# A nanobody against a Micrococcales reductase

A tryptophan, offering both a broad ring and a hydrogen-bond donor, sits on a helix at the site explored here. Around it lie hydrophobic side chains, a threonine-bearing strand and charged loops. The target is a nitroreductase/quinone reductase family protein from Micrococcales, possibly a single domain of it.

Target sequence: MGLQGSIKRGAADFHAALFRRLSSPKIHRIAGLPILLLTVTGRRSGKPFTTPVVYLEHEGGYAVVASAGGQAEEPQWFKNLRVAPQATIDLRDGPREVDVRIAPETERQGLWARFLVEGSTFASYEKKTDRPFAIAVLTPR

Starting nanobody: QVQLVESGGGLVQAEGSLRLSCLVSGDILGYFDMGWYRQAPGKQREFVARIDGEGDTDYADSVRGRFTISKDNSKKTLYLQMGSLQPEDTAVYYCRLVDFFEYWGQGTQVTVSS

The two are predicted to dock like this:
Amino acid sequence: MGLQGSIKRGAADFHAALFRRLSSPKIHRIAGLPILLLTVTGRRSGKPFTTPVVYLEHEGGYAVVASAGGQAEEPQWFKNLRVAPQATIDLRDGPREVDVRIAPETERQGLWARFLVEGSTFASYEKKTDRPFAIAVLTPR
Amino acid sequence: QVQLVESGGGLVQAEGSLRLSCLVSGDILGYFDMGWYRQAPGKQREFVARIDGEGDTDYADSVRGRFTISKDNSKKTLYLQMGSLQPEDTAVYYCRLVDFFEYWGQGTQVTVSS
């Protein structure tokens, strides 16, 4: 019953409630892609923050993209990821730790091309802003 | 079940001020980026302001310097303080989990008369 146990219990309760809310067929996918729950340590507070994100399977892990519906500003969860060596994901089977890396530009371009093909709205997001959408690769430990 | 309930809208004269509230049911306010969006008649919803648990904020250019987003986790409430209101601010205002396109409140009407 250490600190780790207390933090995980609170996060698990939140994950369960959120997945119960997201269990409808429409909520399992955004833009035609599956979603995972991503929990990242806050870059200032150290508190966990949980966000649903779409993903592609990539090299035994998961690629996630910071498109934020084409908003000009990068989403807060990706700002947290940029300084987090690890994060937690949940694909409806409970939380699992992953290592975080930011995809270098050549890999990003290839993954973005896959997002454009497989996701129904990403082309419209690209038209809304000049920023390239950063991609992180999440690898299970 | 998560619910978002907006309140505080109304009729206000130009240059006036108004404070909107969004009560967030459930214990989720500290875990999500929260935001305000608005929709004028015949237009698409547009981003107004965003805040995260780290205190970072972001605003649409049209409201920067006039509107302030804040939250009170103990009261489970998100706020939008709107100052120097103009007729083009007339819209239904919605609070939202920023990365949840499926989860909106019912909105609160703000009408700014000249």

All structures and binding effects described here are computed, not measured. Numbering runs sequentially along each chain, without an antibody scheme. Each round modifies the template, the best design so far.

## CDR2 at the strand and the Glu73 loop

Round 1 makes Gly53→Arg in the binder, where glycine only grazes the target's Lys47 and Phe49. The change is predicted to strengthen binding and enters the template. The pose shifts, and the arginine lies against Phe49 while hydrogen-bonding to Thr51 and the Thr50 backbone. Its long stem and polar tip probably suit this mixed aromatic and polar surface.

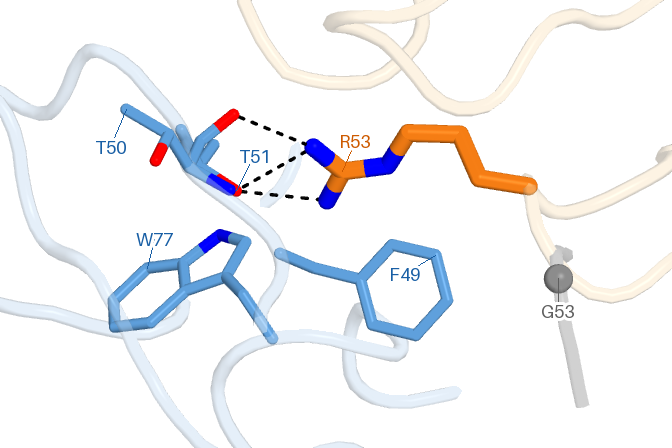
Gly53→Arg beside Phe49, Thr50 and Thr51, with the old side chain gray, the new one orange and target residues blue. Throughout, dashed lines are the polar contacts of just the one model drawn; the text counts only contacts that most of the models share.

Round 2 tries Asp58→Ser, replacing an acid close to the target's Glu73. Predicted affinity increases, and the serine is kept. It hydrogen-bonds to Glu73, apparently turning repulsion between like charges into a favorable contact.

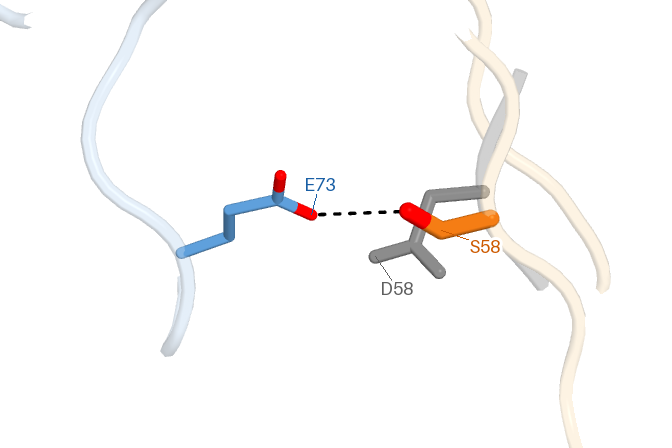
Asp58→Ser beside the target's Glu73.

## CDR1 at the Phe14 helix

In round 3 the change is Tyr31→Thr, removing a ring that rests on the target's Phe14, Leu18 and Thr50. This is a poorer predicted binder, so tyrosine stays. Threonine hardly reaches those residues and is probably too short to cover the patch.

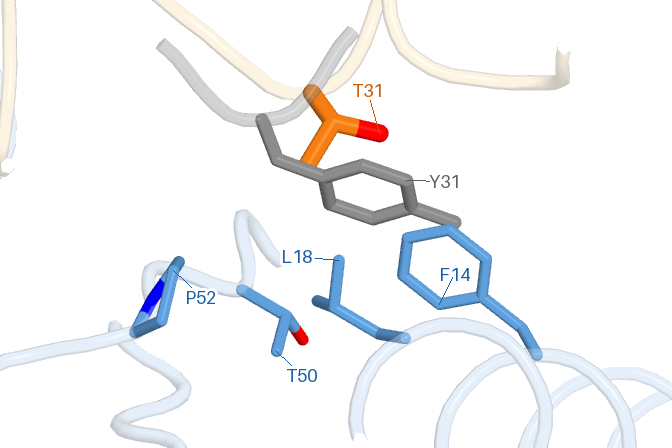
Tyr31→Thr near the target's Phe14, Leu18 and Thr50.

## CDR3 at the Gln71 loop

Round 4 combines Arg96→Tyr and Phe101→Met. The arginine only brushes the target's Gly69 and Gln71, while the phenylalanine contacts its Ile27. The pair is predicted to strengthen binding, and both are carried forward. Tyr96 packs against Gln71 and hydrogen-bonds to it, Met101 settles against Gly69 and Gln71, and the binder's Asp99 gains a hydrogen bond to Trp77. CDR3 seems better seated, though neither change can be credited alone.

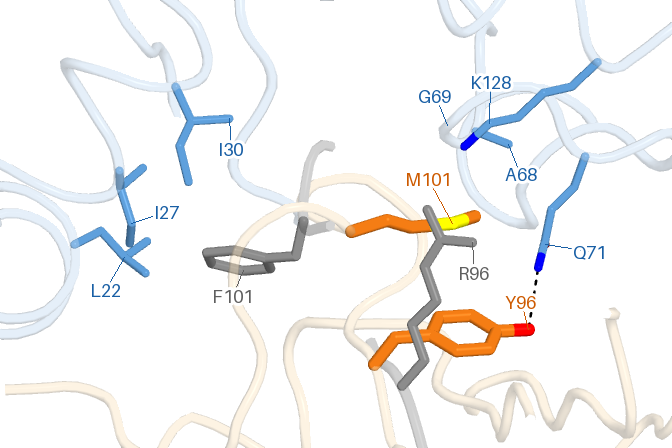
Arg96→Tyr and Phe101→Met near the target's Ile27, Gly69 and Gln71.

## The Ser45 loop and the CDR3 contacts

Round 5 pairs Glu54→Asp with Phe100→Met. The glutamate hydrogen-bonds to the target's Ser45, including its backbone, and leans on Phe49. The phenylalanine touches the target's Ile27, Ile35 and Pro52. Predicted affinity decreases sharply, and the template stands. No reliable pose emerges, and this round alone cannot separate the changes.

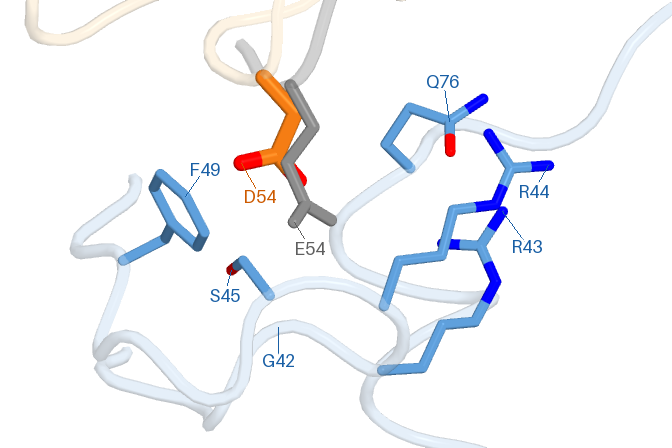
Glu54→Asp near the target's Arg44, Ser45 and Phe49.

Round 6 makes Glu54→Asp alone, at the same Ser45 and Phe49 contacts. The result is a far poorer predicted binder, again without a dependable pose, and is dropped. Shortening the acid is enough to do the damage in this template, perhaps because reaching Ser45 becomes harder with the surrounding loops as they are.

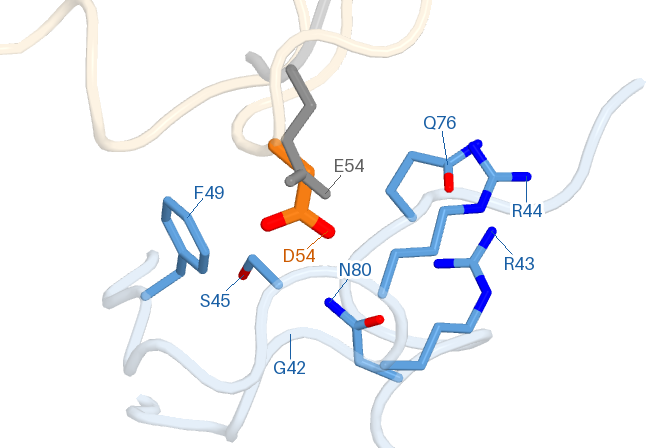
Glu54→Asp with the target's Arg43, Ser45 and Phe49.

Round 7 introduces Met101→Asp where methionine lies against the target's Gly69 and Gln71. This is predicted to weaken binding greatly, so methionine remains. The complex cannot be placed with confidence. A short, charged side chain may lose the packing while being costly to strip of water.

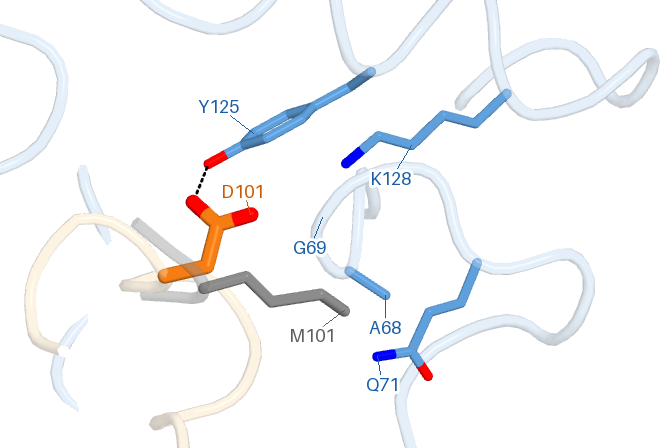
Met101→Asp near the target's Ala68, Gly69 and Gln71.

Round 8 takes Phe100→Met by itself, replacing the ring that meets the target's Ile27, Ile35 and Pro52. Predicted affinity is essentially unchanged, and the template keeps phenylalanine. Methionine contacts the target's Ile27 and Ile30 instead, apparently an even trade of hydrophobic contacts.

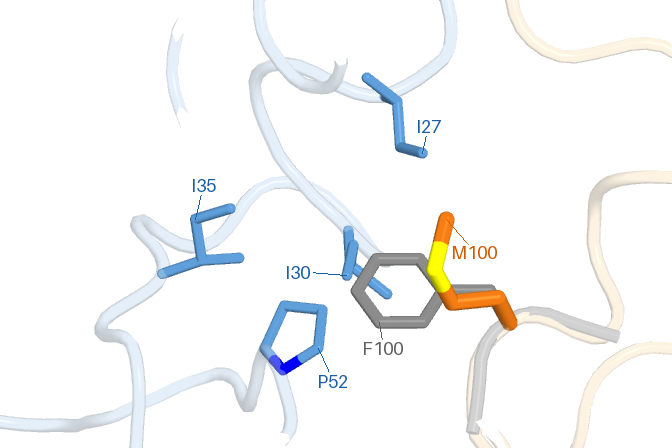
Phe100→Met among the target's Ile27, Ile30, Ile35 and Pro52.

With Phe100→Ile, round 9 replaces the same ring on the same patch. Predicted binding again holds level, and the change is not adopted. Isoleucine also finds the target's Ile27 and Ile30, suggesting that this surface accepts several hydrophobic shapes.

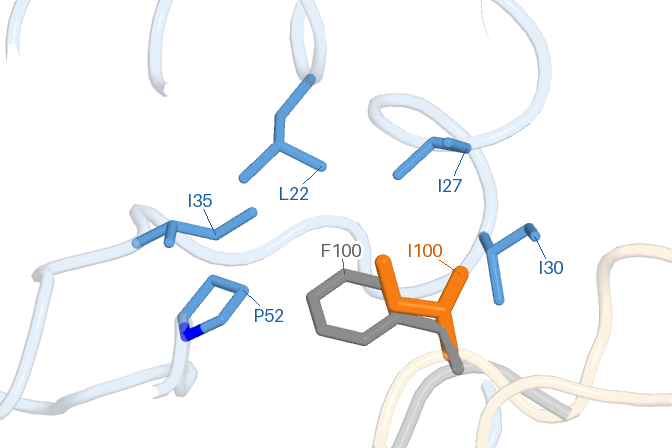
Phe100→Ile among the target's Ile27, Ile30, Ile35 and Pro52.

Round 10 makes Asp99→Met, where aspartate rests against the target's Trp77 and hydrogen-bonds to it. Predicted affinity decreases steeply, and aspartate is retained. Methionine contacts the target's Leu22 instead, and the binder's Tyr31 loses Leu18 and Thr50. The bond to Trp77 probably helps position the binder in a way that hydrophobic contact cannot replace.

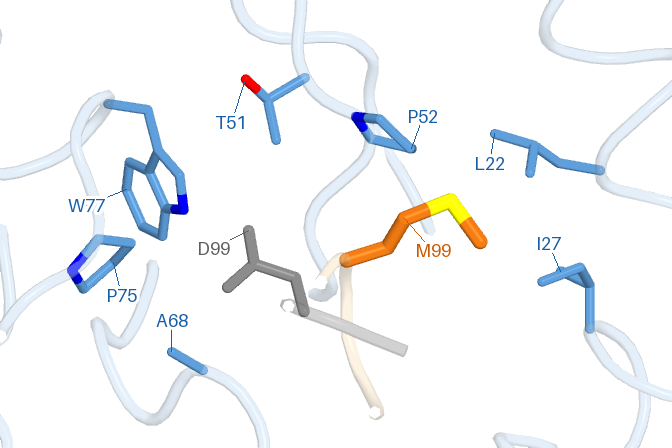
Asp99→Met near the target's Leu22 and Trp77.

## CDR1 and its neighboring loops

In round 11, Gly26→Phe replaces a residue whose backbone hydrogen-bonds to the target's Arg21. The variant is neither a better nor a poorer predicted binder, so glycine stays. The ring packs against Phe14, Leu18 and Arg21, but the backbone bond disappears, as does a salt bridge from the binder's Asp56 to Arg43. Gains and losses may cancel.

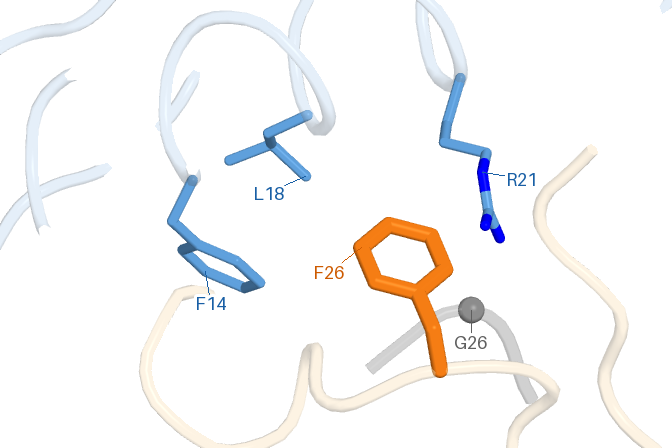
Gly26→Phe beside the target's Phe14, Leu18 and Arg21.

Round 12 combines Leu29→Trp, Glu54→Asp and Phe100→Met. The leucine has no consistent target contact, the glutamate holds Ser45 and Phe49, and the phenylalanine meets the target's Ile27, Ile35 and Pro52. This is a better predicted binder and becomes the template. Asp54 retains a hydrogen bond to Ser45 and the Phe49 contact, while Met100 touches Ile30. In CDR1, Asp27 gains a salt bridge to the target's Arg21, Ile28 meets Leu18, and Tyr31 hydrogen-bonds to His15.

Only Leu29→Trp separates this design from that of round 5, so it makes the difference in this combination. Yet Trp29 has no lasting contact with the target either. It may reshape CDR1 and seat the binder so that the shorter Asp54 suffices.

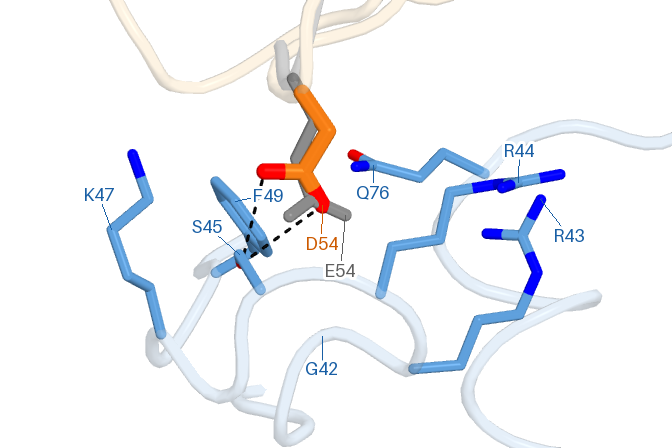
Glu54→Asp near the target's Ser45, Lys47 and Phe49.

## CDR2 and the framework of contacts around it

Round 13 applies Arg53→Gly, removing a side chain from a position that contacts the target's Phe49, Thr50, Thr51 and Gln76. The change is predicted to weaken binding greatly and is discarded. Glycine offers only a backbone hydrogen bond to Gln76, the pose shifts, and CDR1 loses its His15 contacts and the Arg21 salt bridge. As round 1 suggests, arginine appears to anchor the binder on the strand.

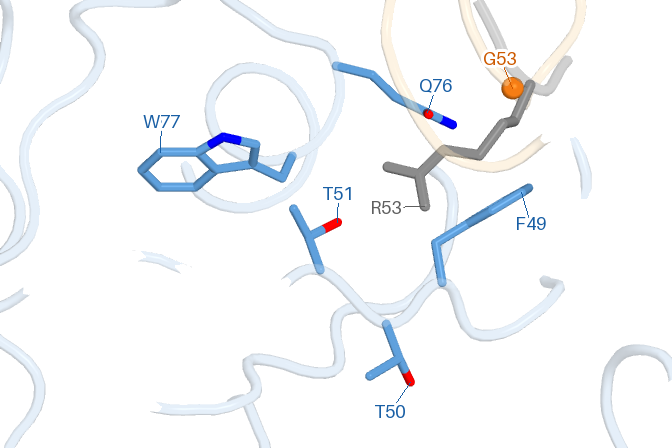
Arg53→Gly beside the target's Phe49, Thr50, Thr51 and Gln76.

Round 14 joins Asp56→Val and Tyr96→Trp. The aspartate forms a salt bridge with the target's Arg44, and the tyrosine packs against and hydrogen-bonds to Gln71. Predicted affinity decreases greatly, leaving the template as it is. No convincing pose forms. Loss of the charge pair or crowding at Gln71 could be responsible, but the two cannot be separated.

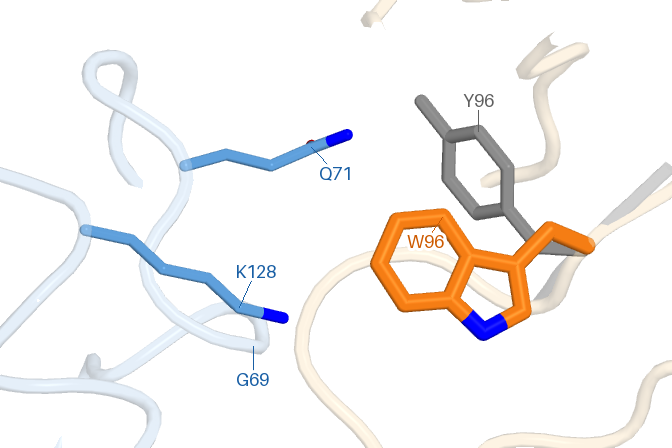
Tyr96→Trp, overlaid on the template's pose, near the target's Gly69 and Gln71.

Round 15 makes Trp29→Leu, Arg53→Gly and Ser58→Asp. The tryptophan has no regular target partner, the arginine holds the strand and Gln76, and the serine hydrogen-bonds to Glu73. The result is a far poorer predicted binder with no trustworthy pose, and it is set aside. Losing Arg53 alone is already costly in round 13. The other reversals may add to that, in unknown shares.

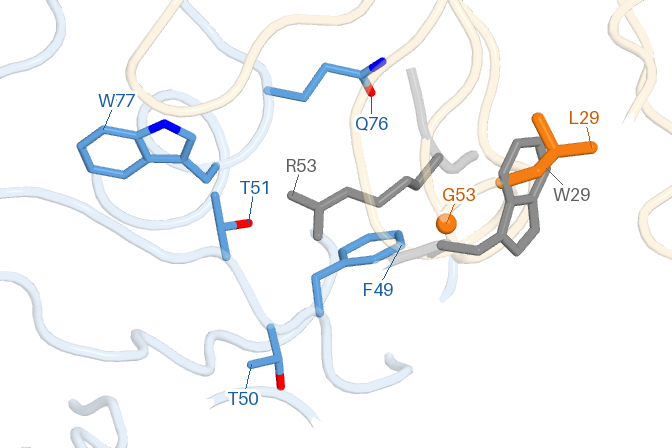
Arg53→Gly and Trp29→Leu, with the target's Phe49, Thr50, Thr51 and Gln76.

## The whole interface

The best design comes from round 12. It carries Leu29→Trp, Gly53→Arg, Glu54→Asp, Asp58→Ser, Arg96→Tyr, Phe100→Met and Phe101→Met. It is a far better predicted binder than the starting nanobody, with a confidently modelled interface.

Final nanobody: QVQLVESGGGLVQAEGSLRLSCLVSGDIWGYFDMGWYRQAPGKQREFVARIDRDGDTSYADSVRGRFTISKDNSKKTLYLQMGSLQPEDTAVYYCYLVDMMEYWGQGTQVTVSS

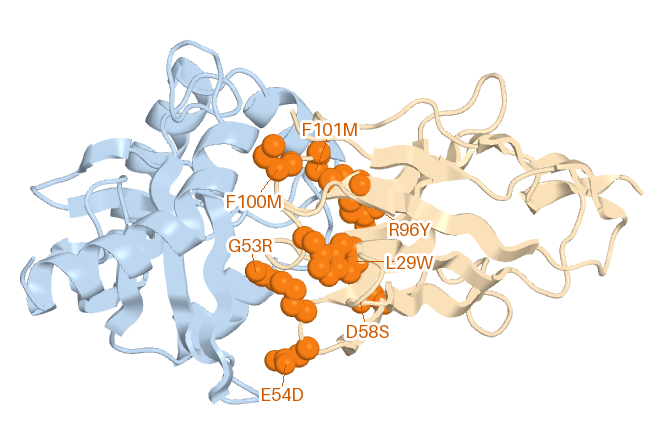
The final complex, with the target pale blue, the binder pale orange and side chains that differ from the start as orange spheres.

The predictions favor a binder with arginine at 53 for the target's Phe49–Thr51 strand, aspartate at 99 for Trp77, and a large ring at 31 over Leu18 and Thr50. Position 58 suits a neutral hydrogen-bond donor facing Glu73. Tyr96 and Met101 are favored as a pair near Gln71, while position 100 accepts phenylalanine, methionine or isoleucine. The modelled interface also pairs the binder's Asp27 and Asp56 with the target's Arg21 and Arg44, though neither acid is tested alone.

The predictions argue against glycine at 53, threonine at 31, aspartate at 58 or 101, methionine at 99, and Val56 together with Trp96. Position 54 carries an acid facing Ser45, and the shorter aspartate is favored only in the design that also has Trp29.